The target is an archaeal ArsR family transcriptional regulator, possibly just one domain of it: MDKEREVASIFKALSDENRVKIVEFLREGERCVCEIVPFIGTSQSNVSQHLRVLREAGVIDYRRDGKKIMYFVVFKDVFDILDTVYATTTQMMNASE

The starting binder is a nanobody: QVQLQESGGGLVQAGGSLRLSCAVSGSIFELYYTDWYRQAPGKQRELVASLGSSGSTKYADSVKGRFTITRDNAKNTVYLQMNSLKPEDTAVYYCHAIVRRSPYTIRLYGYWGQGTQVTVSS

Predicted structure:
């Protein structure tokens, strides 16, 4: 398996505003689908598709907790990637002023 | 197969200490992240402490300064030293390990232990 293909798959999964929001919502711990859907504010079927894309890329996973499905991040370094982009964006906004 | 075995839980008086251990066994290439979570009755499982492969650590605000996470890579064992325990720390504590199973893929796999009960009496 080509590792570059696996890396590209991760970035492809992150190339969506709502999928970034889902990942950010999971930063401090696991969340159930019942919390993720209203947080994102789109349809349940749309959120489920986003969760599937993120899981198939290996960014997130889930466990069952009784009747609830709890999602969490497995690719923990995603937050360092996001934080780097946020820091760069802030610097660019400050510099353009 | 990868298995996690927690130990070290029990009953302790407030102000006391406990050390939890989590032994990771099975076919693993690398421990990527090793975490401790806890779950009190009727509450969601919350992250308590996290330790990355680079040695970076993260703690929940409620345990900072009291809990310390460490790992012995030779034994594939992660520890949680819990000092100055409070009744609010009462929970089932779960080990969560994220591993690479092969040097030929970047794919990560998460495994949960069965939990160990920590009870802090006043």
């Amino acid at each position: 398996m080509d590792k570059e293909r696996e890396v590209a798959s991760i970035f492809k999964a992150l190339s969506d505003e709502n999928r970034v929001k889902i990942v950010e919502f999971l930063r401090e711990g696991e969340r159930c689908v019942c919390e993720i859907v209203p947080f994102i504010g789109t349809s349940q079927s749309n959120v489920s598709q986003h969760l599937r894309v993120l899981r198939e890329a290996g960014v997130i996973d889930y466990r069952r907790d009784g009747k609830k499905i709890m999602y969490f991040v497995v690719f923990k370094d995603v937050f360092d990637i996001l934080d780097t982009v946020y820091a760069t964006t802030t610097q660019m906004m400050n510099a353009s002023e | 197969q990868v298995q996690l075995q927690e130990s070290g839980g029990g009953l302790v008086q407030a102000g006391g200490s406990l050390r939890l251990s989590c032994a990771v066994s099975g076919s693993i290439f690398e421990l990527y992240y090793t975490d401790w979570y806890r779950q009190a009755p009727g509450k969601q499982r919350e992250l308590v402490a996290s330790l990355g492969s680079s040695g970076s650590t993260k703690y929940a605000d409620s345990v900072k300064g009291r809990f310390t996470i460490t790992r012995d890579n030779a034994k594939n064992t992660v520890y949680l030293q819990m000092n100055s325990l409070k009744p609010e720390d009462t929970a089932v504590y779960y080990c969560h390990a994220i591993v690479r199973r092969s040097p030929y893929t970047i794919r990560l796999y998460g495994y949960w232990g069965q939990g160990t009960q920590v009870t802090v009496s006043s």

Residues are numbered sequentially along each chain, not by an antibody scheme. The site takes in the target's N-terminal helix around Lys3 and Glu6, a loop around Glu28, and the stretch from Phe72 to Asp77. The nanobody meets it with all three CDR loops and part of its framework. Every structure and outcome here comes from computer prediction, and none has been measured experimentally. Each trial swaps binder residues in the baseline, the best design so far.

In CDR3, Thr105 hydrogen-bonds to the target's Glu6. What does Thr105Asn do?

The modelled interaction gets weaker, and the variant has no reliable placement on the target. Asparagine can also donate a hydrogen bond, but its longer, unbranched side chain may not suit the spacing here.

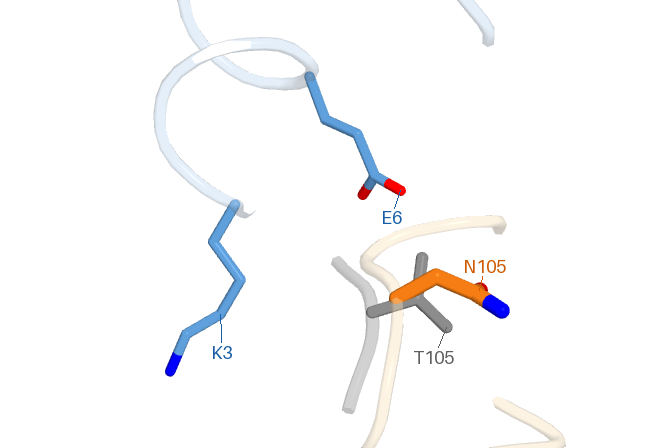
Thr105Asn near the target's Lys3 and Glu6, with the old side chain gray, the new one orange and target residues blue. Only one of the repeated predictions is pictured each time, with dashes for its possible hydrogen bonds; the description keeps to bonds found in a majority of the models.

Tyr32 in CDR1 lies against the target's Phe75, Lys76 and Asp77, hydrogen-bonding to the last two, while Lys58 in CDR2 forms a salt bridge with the target's Glu28. How does Tyr32Phe + Lys58Glu fare?

It is expected to be a weaker binder, and its position is uncertain. Phenylalanine lacks the hydroxyl, and glutamate could repel the target's Glu28, so either swap might be responsible.

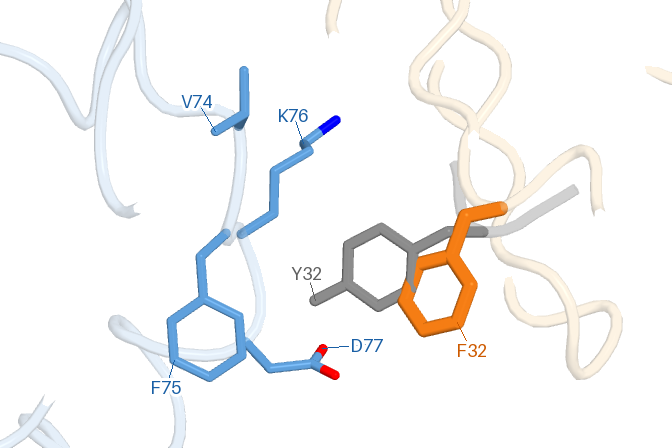
Tyr32Phe beside target residues Val74 to Asp77.

Gly110 in CDR3 makes no lasting contact with the target. What follows from Gly110Ala?

The modelled interaction gets stronger, and this design becomes the baseline. Ala110 rests against the target's Phe72, although the binder's Tyr32 loses touch with the target's Phe75. The added methyl probably fills a small hydrophobic gap, and may also steady the loop.

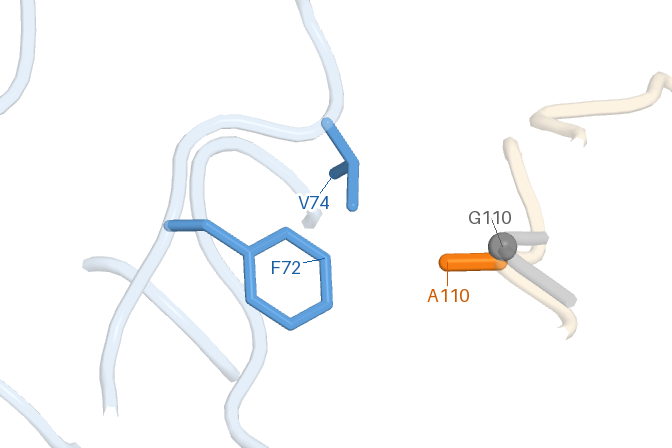
Gly110Ala with the target's Phe72 and Val74.

Arg107 in CDR3 hydrogen-bonds to the backbone of the target's Glu56. What is the effect of Arg107Gly?

A weaker binder is expected. Gly107 only grazes the target's Glu6, and the bond to Glu56 is gone. Removing the side chain likely costs both a contact and some loop rigidity.

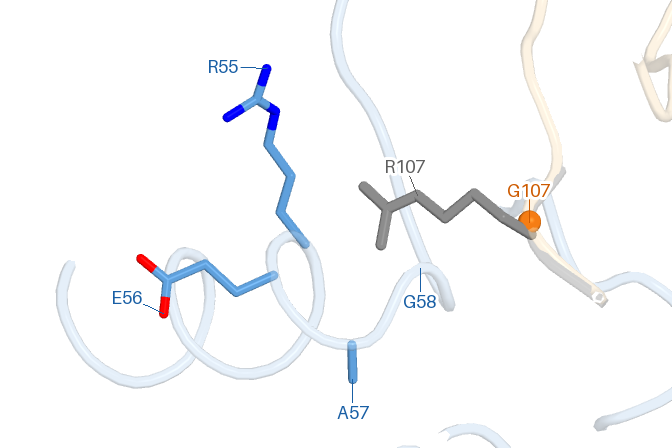
Arg107Gly alongside target residues Arg55 to Gly58.

The binder's Lys58 pairs with the target's Glu28. Where does Lys58Tyr lead?

The modelled interaction is about the same, so the baseline stays. Tyr58 hardly reaches Glu28, and the binder's Arg107 loses its hydrogen bond, but framework Arg45 and Leu47 gain contact with the target's Glu30 and Glu28, respectively. The salt bridge appears dispensable, or these gains make up for it.

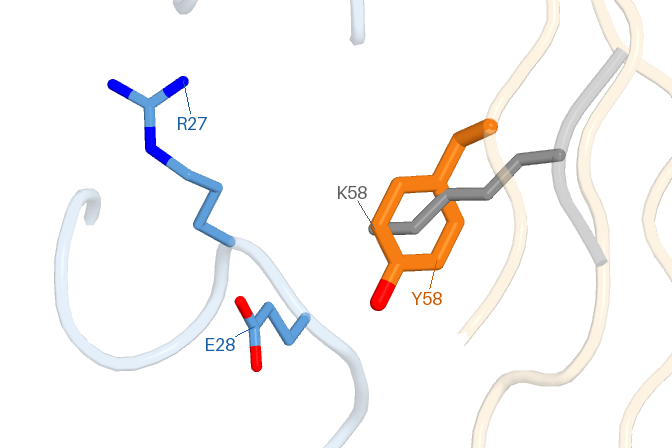
Lys58Tyr near the target's Arg27 and Glu28.

In CDR3, Pro103 brushes the target's Lys3 and Leu108 sits against its Phe75. What comes of Pro103Leu + Leu108Phe?

Together they make the modelled interaction weaker. Leu103 forms a backbone hydrogen bond to Lys3 and Phe108 still meets Phe75, but the binder's Asp35 loses its salt bridge to the target's Lys76. A looser loop or a bulkier side chain may shift the fit enough to break that pair.

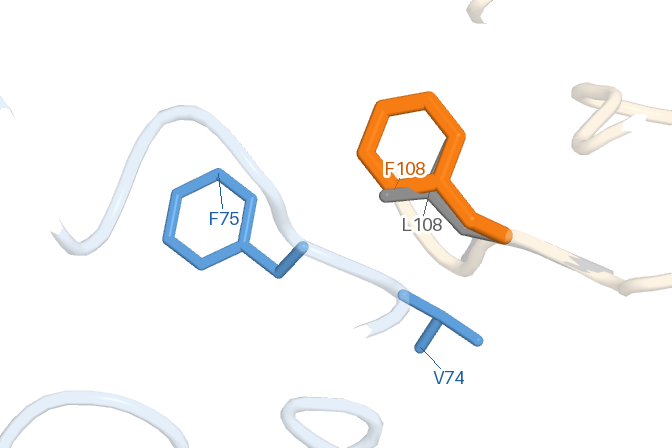
Leu108Phe with the target's Val74 and Phe75.

Tyr33 in CDR1 leans on the target's Lys76. How does the design respond to Tyr33Phe?

It is expected to be a much weaker binder, with no dependable pose. Only a hydroxyl has gone, and that group had no evident hydrogen bond to the target, so the contacts do not explain the size of the loss.

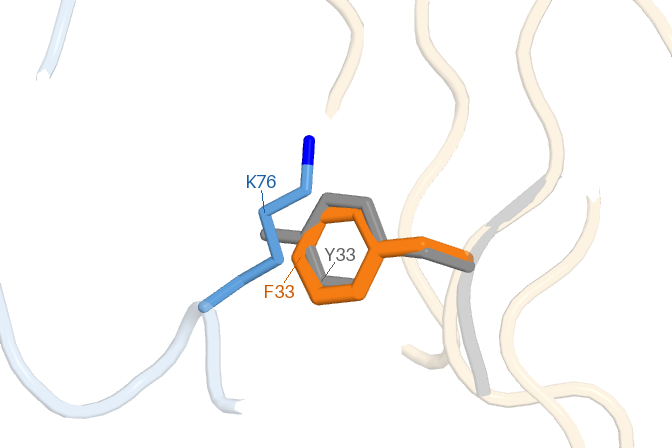
Tyr33Phe, laid onto the earlier design's pose, beside the target's Lys76.

The binder's Lys58 bridges to the target's Glu28, and Ile98 in CDR3 nestles against the target's Val74 and Lys76. What happens with Lys58Ser + Ile98Phe?

The modelled interaction gets much weaker. Ser58 makes no steady contact, Phe98 keeps the same neighbours, and the binder's Tyr32 loses its hydrogen bond to the backbone of the target's Asp77. Since tyrosine was tolerated at 58, crowding by Phe98 is a plausible cause, though neither swap is isolated.

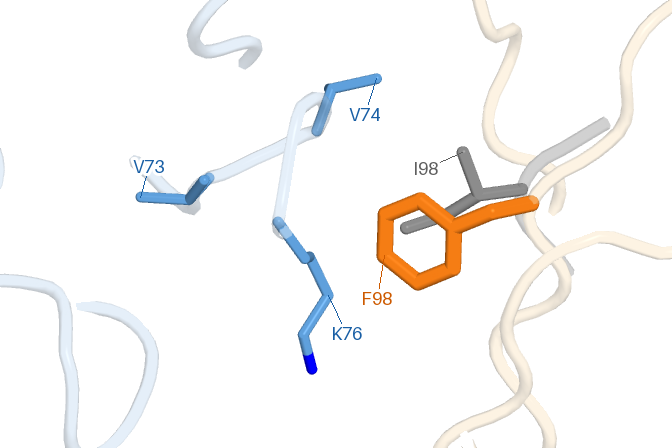
Ile98Phe among the target's Val73, Val74 and Lys76.

The binder's Tyr33 touches the target's Lys76, and its Thr105 hydrogen-bonds to the target's Glu6. What does Tyr33Asp + Thr105Asp bring?

This variant is expected to be a weaker binder. Asp33 gains a salt bridge to Lys76 and Tyr32 regains the target's Phe75, but Asp105 puts a negative charge beside Glu6. Nearby, the binder's Ile106 loses its backbone bond to Glu6 and its contact with the target's Val7, and Arg107 loses its hydrogen bond. Repulsion probably pushes CDR3 off the helix, outweighing the gains.

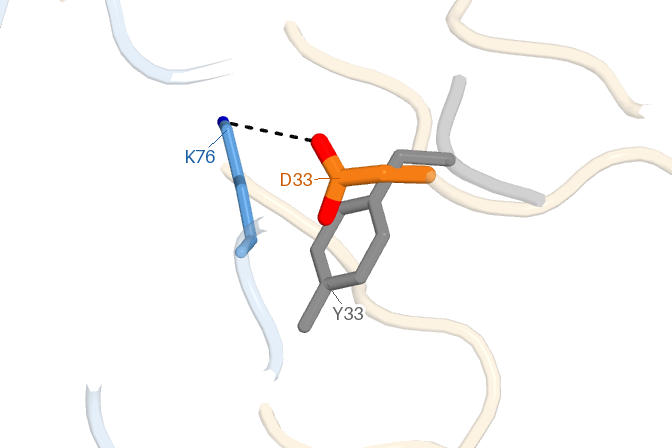
Tyr33Asp next to the target's Lys76.

The binder's Tyr32 contacts and hydrogen-bonds to the target's Lys76 and Asp77, while Tyr33 also rests on Lys76. How does Tyr32Leu + Tyr33Trp turn out?

The modelled interaction weakens. Trp33 stays on Lys76 and the binder's Arg107 gains a hydrogen bond to the backbone of the target's Arg55, but Leu32 holds no steady contact. Losing the ring and hydrogen bonds at 32 is the likelier cause.

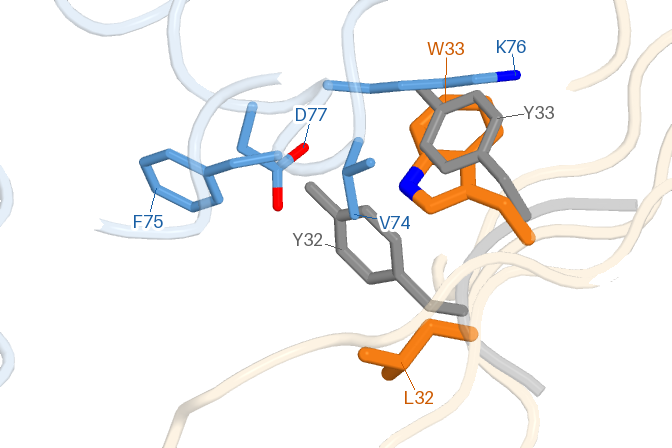
Tyr32Leu + Tyr33Trp with target residues Val74 to Asp77.

The binder's Lys58 still has its salt bridge to the target's Glu28. What is the result of Lys58Arg?

Little changes in the modelled interaction, and the baseline is kept. Arg58 forms the same salt bridge, so one long, positive side chain seems to serve as well as the other.

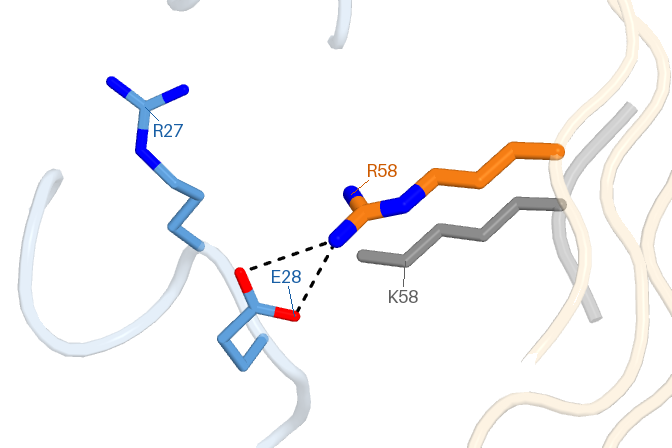
Lys58Arg near the target's Arg27 and Glu28.

Ser50 in CDR2 only skims the target's Lys76, and Arg107 bonds to the backbone of the target's Glu56. What does Ser50Asp + Arg107Trp do?

A stronger binder is expected, and both swaps enter the baseline. Asp50 forms a salt bridge with Lys76, while Trp107 lies across the target's Glu56, Ala57 and Gly58. The added charge pair and the broad ring could each help, and this trial cannot separate them.

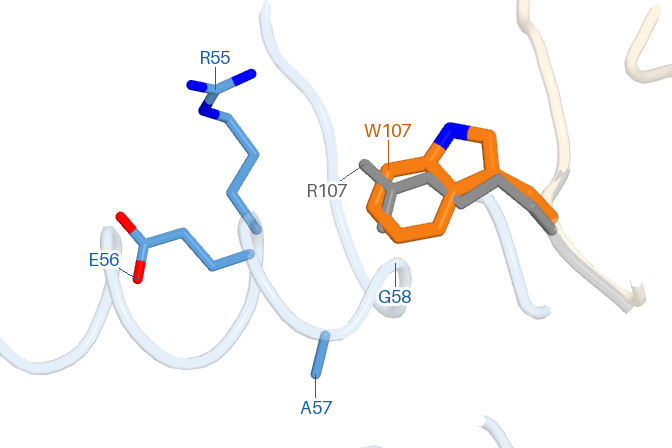
Arg107Trp alongside target residues Arg55 to Gly58.

The binder's Leu108 sits against the target's Phe75. How does Leu108Pro fare?

Here the modelled interaction gets much weaker. Pro108 meets the target's Gly58 and Val74 instead. The binder's Ala110 comes away from the target's Phe72, and Tyr32 loses its contact and backbone bond with the target's Lys76. Proline's constrained backbone probably reshapes CDR3, disturbing contacts well beyond its own.

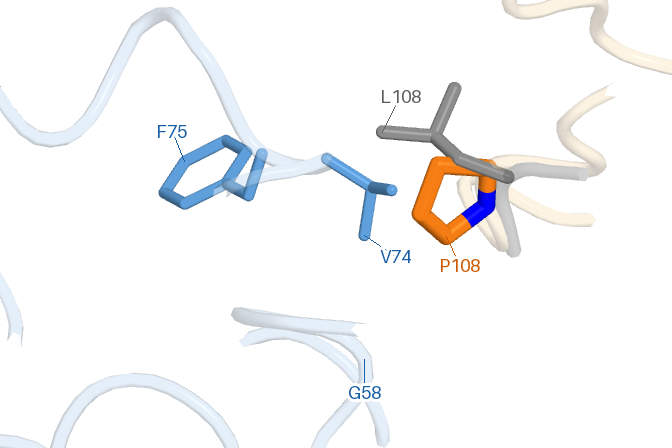
Leu108Pro among the target's Gly58, Val74 and Phe75.

The binder's Trp107 covers target residues Glu56 to Gly58, and its Leu108 touches the target's Phe75. What follows from Trp107Arg + Leu108Pro?

The design is expected to be a weaker binder than the baseline, though the drop is smaller than with proline alone. Arg107 hydrogen-bonds to the backbone of the target's Arg55 and Glu56 and touches Gly58, while Pro108 contacts Val74 and Phe75. Flexible arginine may accommodate the altered loop better than tryptophan does.

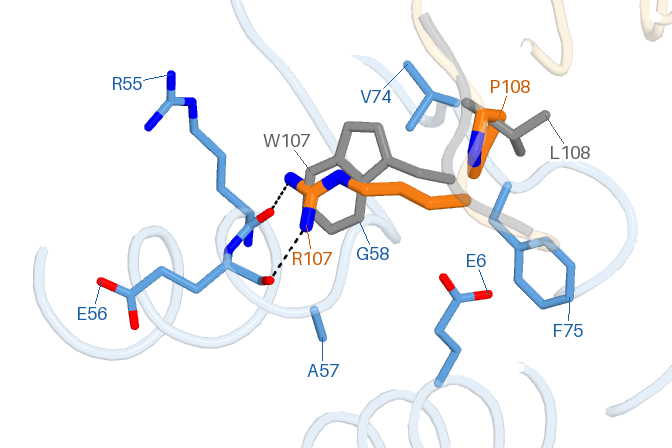
Trp107Arg + Leu108Pro with the target's Glu6, Arg55 to Gly58, Val74 and Phe75.

The binder's Tyr32 hydrogen-bonds to the target's Lys76 and Asp77, whereas Tyr104 in CDR3 has only glancing contact with the target's Met1 and Lys3. What comes of Tyr32Leu + Tyr104Pro?

The modelled interaction becomes much weaker, and no pose can be trusted. Leucine cannot reproduce the side-chain hydrogen bonding of Tyr32, and a second proline straight after Pro103 may distort CDR3. Both could contribute.

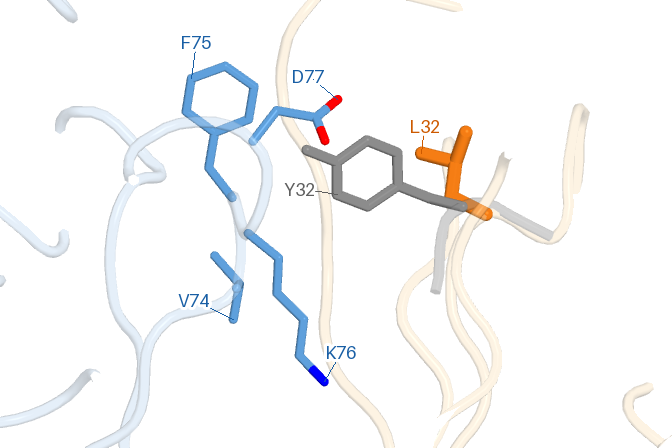
Tyr32Leu beside target residues Val74 to Asp77.

The binder's Asp50 pairs with the target's Lys76. Its Ile106 fits against the target's Lys3, Glu6 and Val7, with a backbone hydrogen bond to Glu6. What is the effect of Asp50Val + Ile106Val?

Expect a much weaker binder, one the prediction cannot place with confidence. Valine at 50 cannot form a salt bridge, and valine at 106 offers the helix one carbon less. The loss may come from either or both.

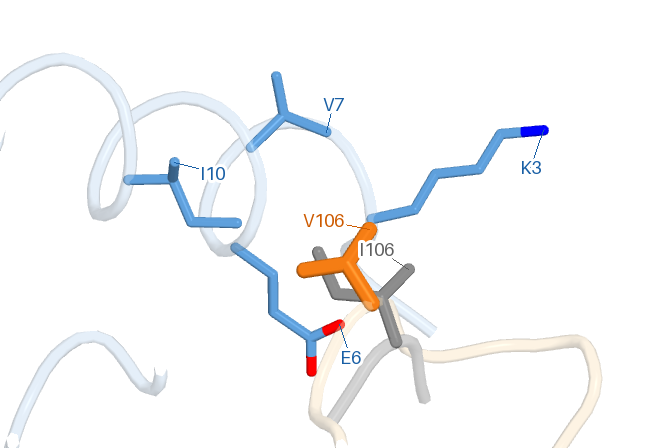
Ile106Val with the target's Lys3, Glu6, Val7 and Ile10.

His96 in CDR3 touches the target's Phe72, and Trp107 lies over the target's Glu56 to Gly58. Where does His96Val + Trp107Arg lead?

The modelled interaction gets stronger, and this becomes the baseline. Val96 has no steady target contact and Arg107 only brushes Glu56. The gains appear in the framework, where Tyr37 now meets the target's Gly29 and Glu30, and Leu47 meets Gly29. The smaller valine may let this face settle closer, though neither swap can be credited alone. Tryptophan at 107 is evidently not essential in this setting.

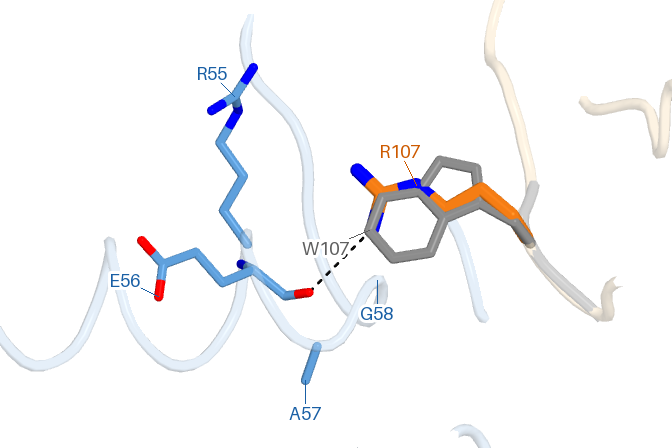
Trp107Arg alongside target residues Arg55 to Gly58.

The binder's Tyr33 rests on the target's Lys76. What happens with Tyr33Trp?

The modelled interaction stays about level, and the swap is not kept. Trp33 retains Lys76 and also reaches the target's Asp77, with no clear benefit. This tolerance supports the idea that Leu32 caused the loss when the two were combined, although the baseline has since changed.

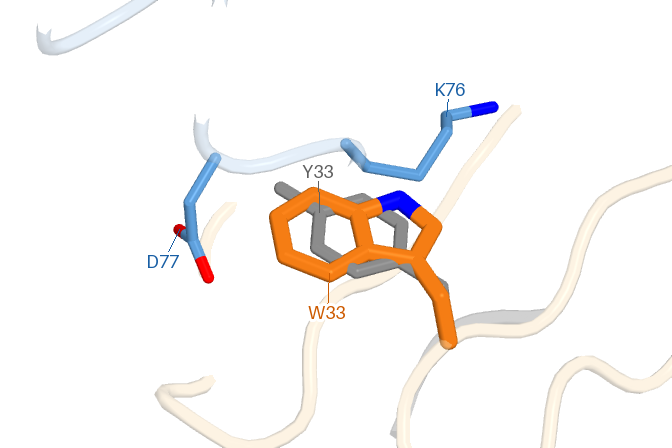
Tyr33Trp with the target's Lys76 and Asp77.

The best design overall carries Ser50Asp + His96Val + Gly110Ala, with its original Arg107 restored. It has a confidently predicted interface and is expected to be a much stronger binder than the starting nanobody.

Its sequence is: QVQLQESGGGLVQAGGSLRLSCAVSGSIFELYYTDWYRQAPGKQRELVADLGSSGSTKYADSVKGRFTITRDNAKNTVYLQMNSLKPEDTAVYYCVAIVRRSPYTIRLYAYWGQGTQVTVSS

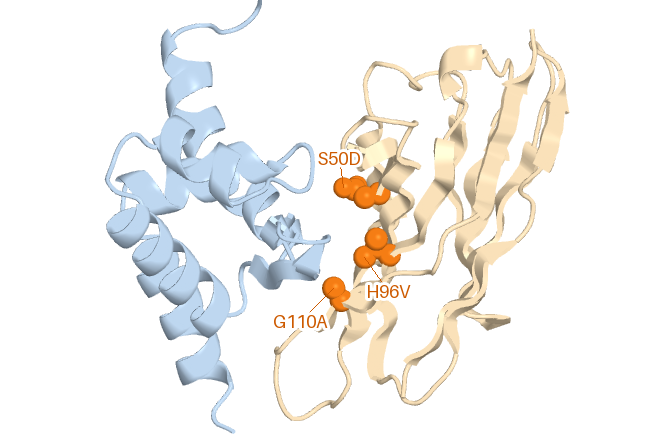
The whole final complex, with the target pale blue, the binder pale orange and side chains that differ from the start as orange spheres.

The predictions favor a binder that surrounds the target's Lys76, with acidic Asp35 and Asp50 meeting its charge and Tyr33 and Ile98 lying against it. Tryptophan also serves at 33, but phenylalanine does not. Beside them, Tyr32 supplies a ring and hydrogen bonds to the target's Lys76 and Asp77, and every variant replacing it fares worse, though always with a second swap.

The target's hydrophobic Phe72, Val74 and Phe75 suit the binder's Ala110, Trp112, Ile98 and Leu108, with the methyl at 110 the one gain traced to a single swap. On the target's N-terminal helix, the predictions favor a small hydroxyl side chain at binder position 105 for Glu6, and Ile106 for nonpolar contact. Valine at 96 accompanies a closer fit of framework Tyr37 and Leu47 to the target's Glu28 to Glu30 loop. There is more freedom at binder position 58, which accepts lysine, arginine or tyrosine, and at 107, where arginine and tryptophan both appear in improved designs.

The predictions argue against asparagine at binder position 105, glycine at 107 and proline at 108. On the less direct evidence of paired swaps, they also discourage a negative charge facing the target's Glu6 and bulkier rings at binder positions 98 and 108.